Q: The target is an HTH cro/C1-type domain-containing protein.

Target sequence: MWLTTEAFNVIVNRLKVYRAANGWTQQDLADRLGVTRQTIAAVENGKYSLSLKMAFDIAKAFGVQLQDVFQDADEKDK

Starting minibinder: MSEELREALEEAVEAFRRAARHPEGSEMSKEEYYREFYRRAEIIRRAARGGKEALRRLRRYLVKSAEGARGSAIIRAFLALSRLIRVAERE

Here is the predicted structure of the unmutated complex.
């Protein structure tokens, strides 16, 4: 696995993990956030330029904090 | 203040400094933008001395003021601030 950083800094996400924990499809999460399923798929795949509002809305939908869902991939304190 | 808390504080301040860099197309002058960011960075340091509740209040304020901002730099800044709060909760 290697990273191309052309359009992004390296932020990884746990959307799939938290969706699975809630028993939600991508469509279920999309409905809760008022976006399309395609948008959720793009976010999960790291291909979406995420707004701060949407990042917090995702965390709120899962009932967790921002840092539980999103991590800086360069952070090594795990 | 513990060393872990001090490190988390400095990471948050630096992340907000990076996020406040004059983006291409900003209407503010460089000096104006940088001055505003420095005031906010100092507020983060002050809130850290006020403990976890002060930091939580500051985060709520900053989220509202930066609501429309996009991109990884601003998200990284809020990740660093959220980590600082988590460290402060353990202290």
């Amino acid at each position: 696995m290697w990273l191309t950083t052309e359009a992004f800094n390296v932020i990884v996400n746990r959307l799939k993990v938290y969706r699975a924990a809630n028993g939600w499809t991508q469509q279920d999460l999309a409905d809760r956030l008022g976006v399309t399923r395609q948008t959720i798929a793009a976010v999960e795949n790291g291909k979406y330029s995420l707004s701060l509002k949407m990042a917090f809305d995702i965390a709120k939908a899962f009932g967790v904090q921002l840092q539980d869902v999103f991590q800086d991939a360069d952070e090594k304190d795990k | 203040m513990s060393e872990e808390l001090r490190e988390a504080l400095e990471e948050a301040v630096e992340a907000f400094r990076r996020a406040a860099r004059h983006p291409e197309g900003s209407e503010m002058s460089k000096e104006e933008y940088y001055r505003e960011f420095y005031r906010r960075a100092e507020i983060i340091r002050r809130a850290a001395r006020g403990g976890k509740e002060a930091l939580r209040r500051l985060r709520r304020y900053l989220v509202k003021s930066a609501e429309g901002a996009r991109g990884s730099a601003i998200i990284r800044a809020f990740l660093a601030l959220s980590r600082l709060i988590r460290v402060a909760e353990r202290e």

Every structure and outcome here comes from prediction, with nothing measured. What happens with threonine in place of the binder's Ser72 and leucine in place of its Arg83?

A: This design is a far poorer predicted binder, so the starting sequence remains the incumbent, the best so far. In the binder's fourth helix, Ser72 rests against target Ile11 and Arg83 forms a salt bridge with target Glu75. The edited binder has no reliable placement. Threonine adds a branch and leucine removes a charge, but their effects cannot be separated.

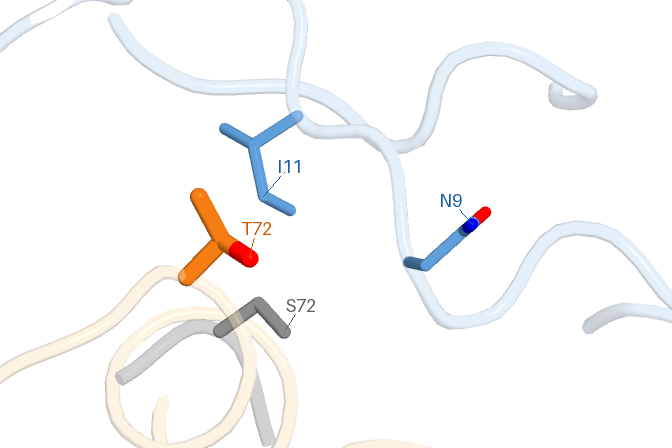
Threonine in place of Ser72 near target Asn9 and Ile11, with the old side chain gray, the new one orange and target residues blue. The close-ups each come from a single predicted structure, whose polar contacts are dashed; the description keeps to bonds found in a majority of the models.

Q: What about just alanine in place of Arg83?

A: That is predicted to impair binding. Alanine cannot pair with target Glu75, and the binding arrangement becomes uncertain, suggesting that the positive charge helps position the starting binder.

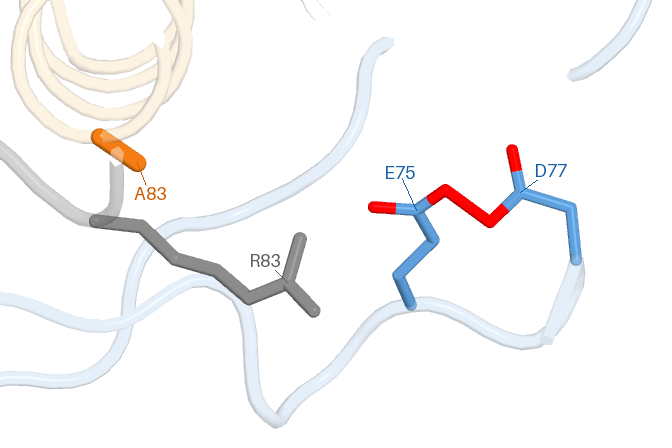
Alanine in place of Arg83, with target Glu75 and Asp77.

Q: And glutamate in place of Val63?

A: Predicted binding is about the same, and valine stays. Both side chains lie against target Phe56 from the binder's third helix. Glutamate's methylene groups may supply the nonpolar contact that valine makes.

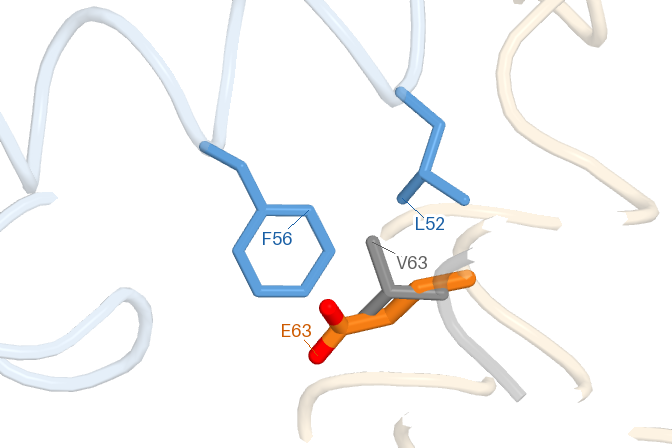
Glutamate in place of Val63, with target Leu52 and Phe56.

Q: How does isoleucine in place of Arg70 fare, together with threonine in place of Ile74?

A: The calculation disfavors the pair. From a binder loop, Arg70 hydrogen-bonds to the backbone of target Ser49 and leans on target Ser51, while Ile74, in the fourth helix, has no consistent target contact. The new design cannot be placed with confidence. Isoleucine's side chain cannot donate that hydrogen bond, a plausible cause, though threonine might also unsettle the helix.

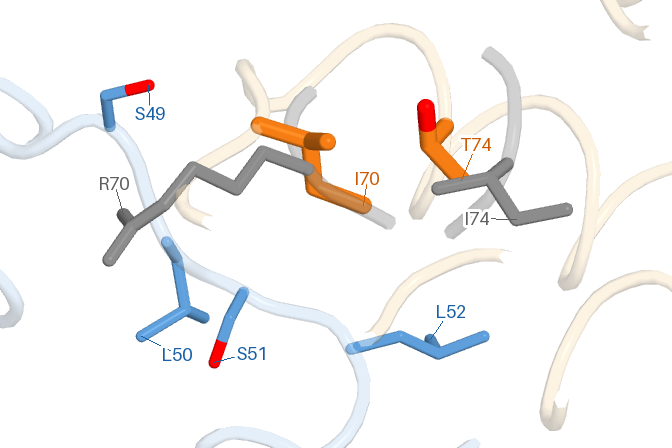
Isoleucine in place of Arg70 and threonine in place of Ile74, with target Ser49, Leu50, Ser51 and Leu52.

Q: What does serine in place of Glu27 do?

A: It leaves predicted binding essentially unchanged and is not kept. Neither residue at this binder loop position steadily touches the target, which probably explains why losing the charge matters little.

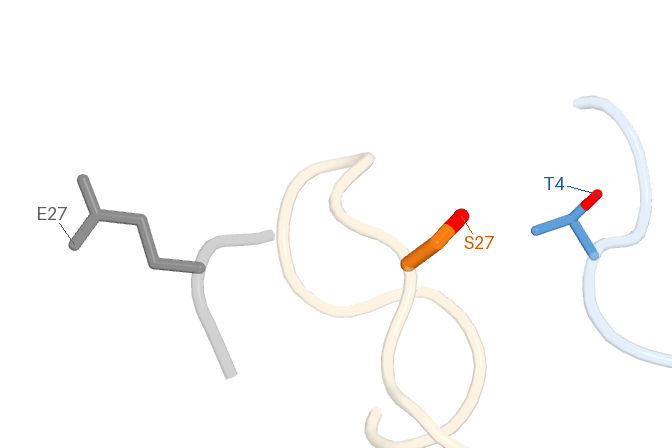
Serine in place of Glu27, with target Thr4 and the old binder overlaid on the new pose.

Q: And asparagine in place of Leu79?

A: The design is predicted to bind more weakly. Leu79, on the binder's fourth helix, nestles among target Leu66, Gln67, Phe70 and Gln71. With asparagine, no dependable pose emerges. A polar amide is probably a poor substitute for leucine against this partly hydrophobic patch.

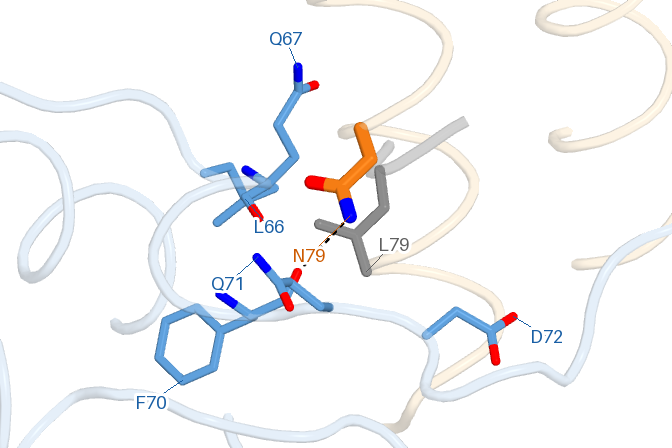
Asparagine in place of Leu79, with target Leu66, Gln67, Phe70 and Gln71.

Q: What about asparagine in place of Arg86?

A: The calculation shows no real preference, so the incumbent stands. Arg86, in the binder's fourth helix, only grazes target Gln67, and asparagine brushes target Gln65 and Gln67. Such marginal contact may explain the tolerance. Elsewhere, binder Ile75 loses its packing against target Ile11, at no evident net cost.

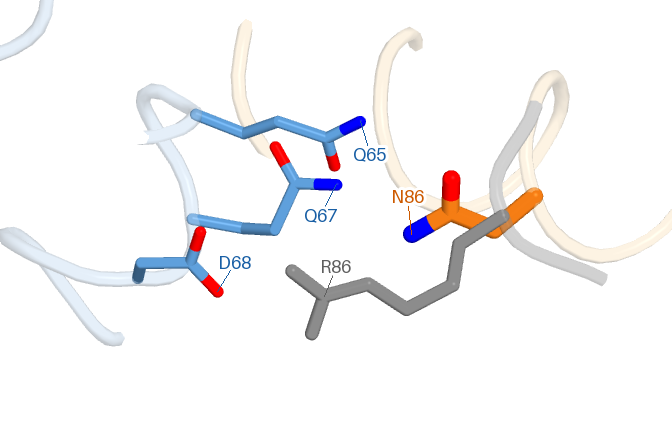
Asparagine in place of Arg86, with target Gln65, Gln67 and Asp68.

Q: And glutamate in place of Ala66?

A: Predicted binding hardly moves, and alanine is retained. Either residue in the binder's third helix just skims target Leu52, so the added charge can presumably stay in water.

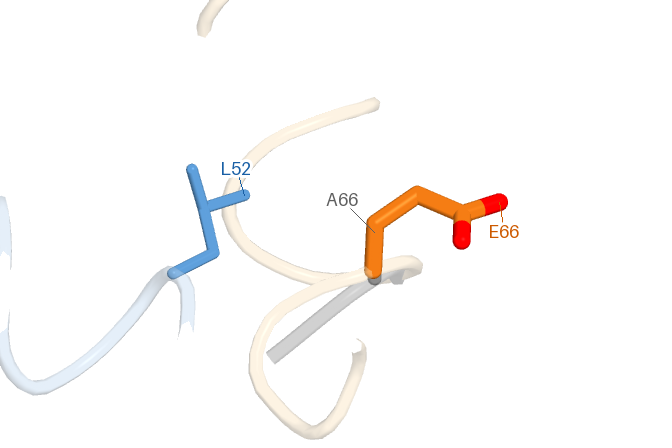
Glutamate in place of Ala66, with target Leu52.

Q: How does arginine in place of Leu79 do?

A: It gives a poorer predicted binder. Leucine's fit against target Leu66, Gln67, Phe70 and Gln71 gives way to an uncertain placement. Although arginine has a nonpolar stem, its charged tip probably suits this patch poorly, much like asparagine's amide.

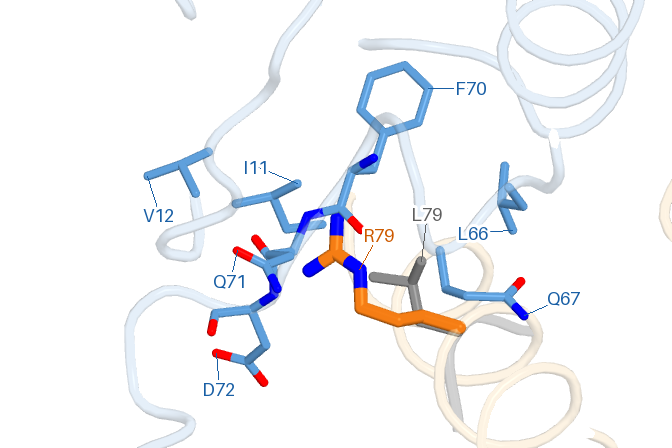
Arginine in place of Leu79, overlaid on the incumbent's pose, with target residues including Leu66, Phe70 and Asp72.

Q: What about leucine in place of Phe78?

A: This is predicted to impair binding severely. Phe78 reaches from the binder's fourth helix to target Leu52 and Phe56, whereas the leucine design finds no convincing position. Both residues are hydrophobic, so the size or flat shape of the aromatic ring seems to matter.

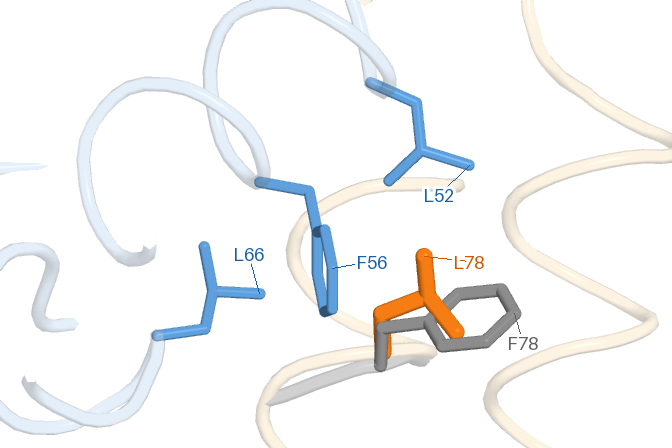
Leucine in place of Phe78, with target Leu52, Phe56 and Leu66.

Q: And leucine in place of Ala69?

A: The design is a better predicted binder and becomes the incumbent. This binder loop position makes a backbone-to-backbone hydrogen bond with target Leu52 both before and after. No new side-chain contact appears, so the contacts do not explain the gain.

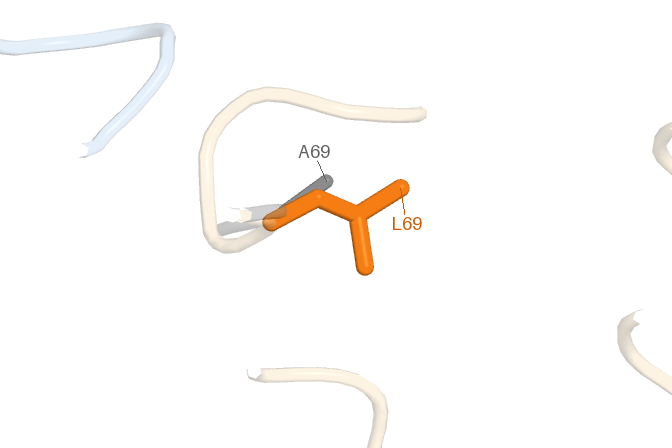
Leucine in place of Ala69, with no target residue near enough to draw.

Q: With Leu69 carried forward, what does lysine in place of Leu79 do?

A: The calculation strongly disfavors it. Where leucine sits against target Leu66, Gln67, Phe70 and Gln71, lysine leaves the complex poorly defined. Burying its charge would probably be costly. Together with asparagine and arginine, it points to a need for a nonpolar side chain here.

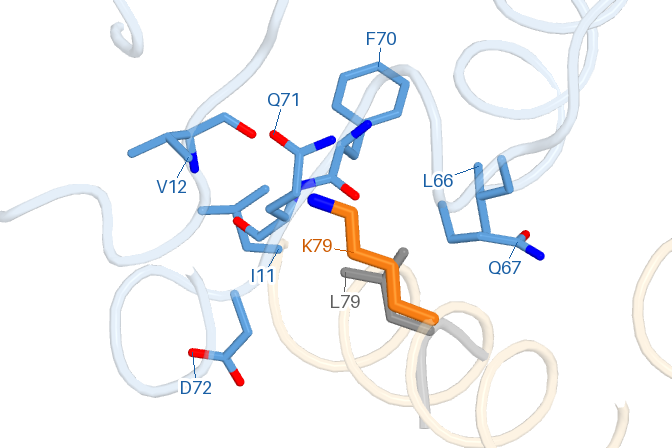
Lysine in place of Leu79, overlaid on the incumbent's pose, with target residues including Leu66, Gln67 and Phe70.

Q: What about leucine in place of Glu24?

A: Binding is predicted to be weaker. In the incumbent, this binder loop glutamate hydrogen-bonds to target Ser49. Leucine has no side-chain acceptor and makes no lasting target contact, so the lost bond is the likely cost.

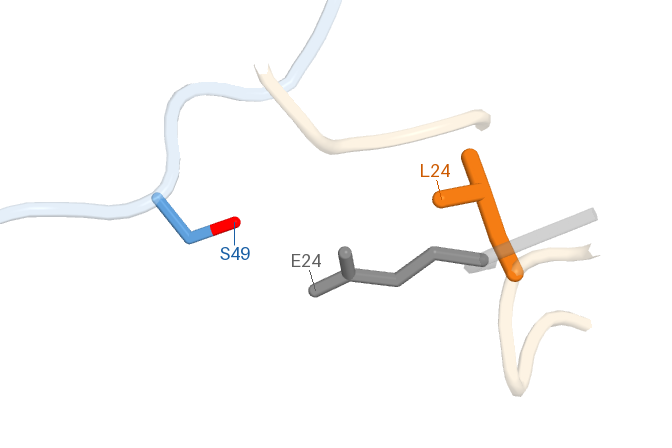
Leucine in place of Glu24, with target Ser49.

Q: And glycine in place of Arg70?

A: The result is a much poorer predicted binder. Glycine removes the side chain that reaches the backbone of target Ser49 and lies against target Ser51, and no trustworthy pose remains. It may also loosen the binder loop. Both designs lacking Arg70 suffer, which suggests that its contacts matter.

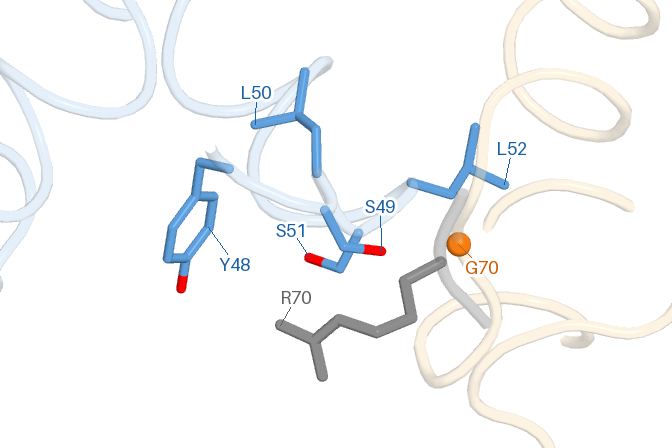
Glycine in place of Arg70, with target Tyr48 through Leu52.

Q: How does leucine in place of Ser82 fare?

A: It is predicted to improve binding and joins Leu69 in the incumbent. Serine, in the binder's fourth helix, scarcely reaches target Gln67, while leucine packs against target Leu66. The larger nonpolar side chain probably extends the hydrophobic contact made by binder Leu79, one helical turn away.

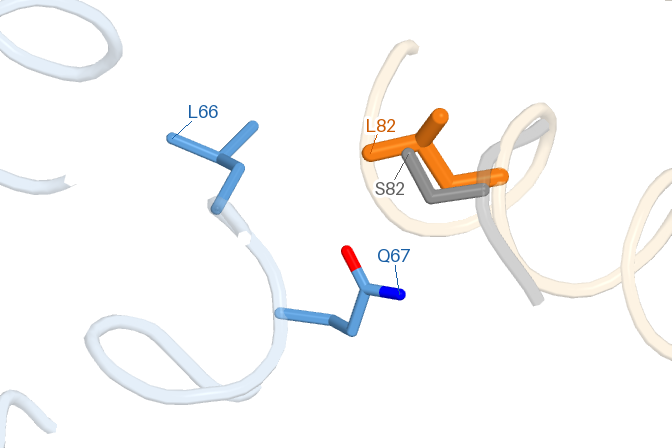
Leucine in place of Ser82, with target Leu66 and Gln67.

Q: What about glycine in place of Arg18 with glutamate in place of Arg83?

A: This design is predicted to bind far more weakly. In the incumbent, Arg18 of the first helix only brushes target Asn9, and Arg83 now has just a glancing contact with target Glu75. The edited binder has no reliable placement. Glycine could destabilize its helix, and glutamate could repel target Glu75, but neither edit is tested alone.

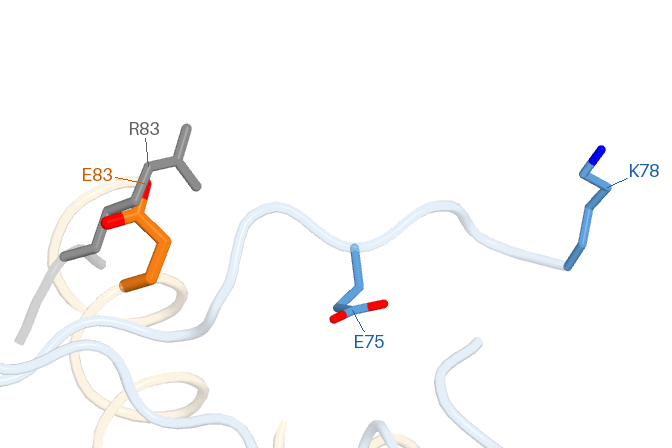
Glutamate in place of Arg83, with target Glu75 and Lys78.

Q: And leucine in place of Ile43 with alanine in place of Ser72?

A: The pair is favored by the calculation, and both edits are kept. Position 43, in the binder's second helix, has no stable target contact either way. Binder Ser72 by now only grazes target Asn9 and Ile11, and alanine lightly touches that Ile11. Both new residues generally suit helices better, but the contacts neither explain the gain nor show which edit supplies it.

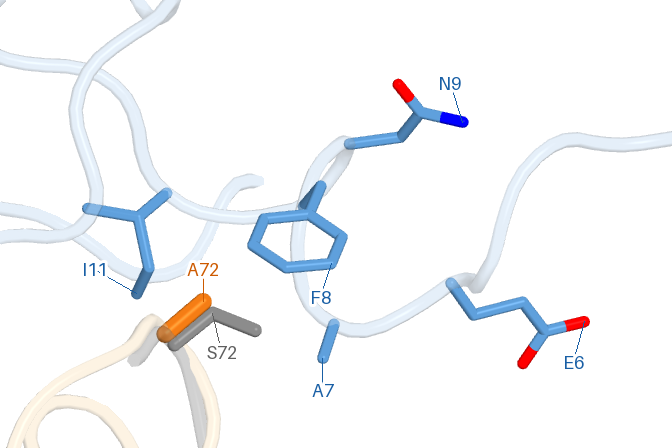
Alanine in place of Ser72, with target residues including Asn9 and Ile11.

Q: Which design comes out best overall?

A: The incumbent, with leucine in place of Ile43, Ala69 and Ser82, and alanine in place of Ser72. It is a far better predicted binder than the start, and its interface is modelled with confidence.

Final sequence: MSEELREALEEAVEAFRRAARHPEGSEMSKEEYYREFYRRAELIRRAARGGKEALRRLRRYLVKSAEGLRGAAIIRAFLALLRLIRVAERE

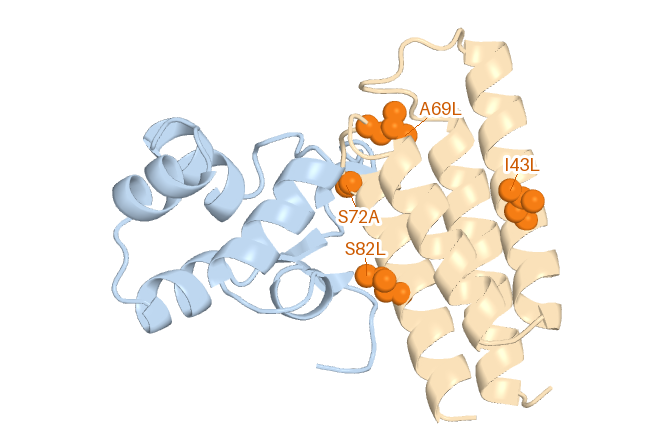
The final complex, with the target pale blue, the binder pale orange and side chains that differ from the start as orange spheres.

Q: What does this target want from a binder?

A: The predictions favor a hydrophobic face on the binder's fourth helix: Ile75 against target Ile11 and Leu50, aromatic Phe78 against target Leu52, Leu79 in the patch around target Leu66 and Phe70, and Leu82 against target Leu66. Beside that face, binder Arg76 forms a salt bridge with target Asp72, though no edit tests it or Ile75.

They also favor a binder loop held by backbone hydrogen bonds, from Glu67, Leu69 and Gly71 to target Lys53, Leu52 and Leu50 respectively, with leucine preferred to alanine at 69. Binder Arg70 and Glu24 add hydrogen bonds to target Ser49. Binder Leu43 and Ala72 are supported only as a pair, while positions 27, 63, 66 and 86 tolerate the edits tried.

In the binder, the predictions argue against polar or charged residues at 79, trading the ring at 78 for leucine, removing the hydrogen-bonding side chains at 24 and 70, and giving up the arginine at 83.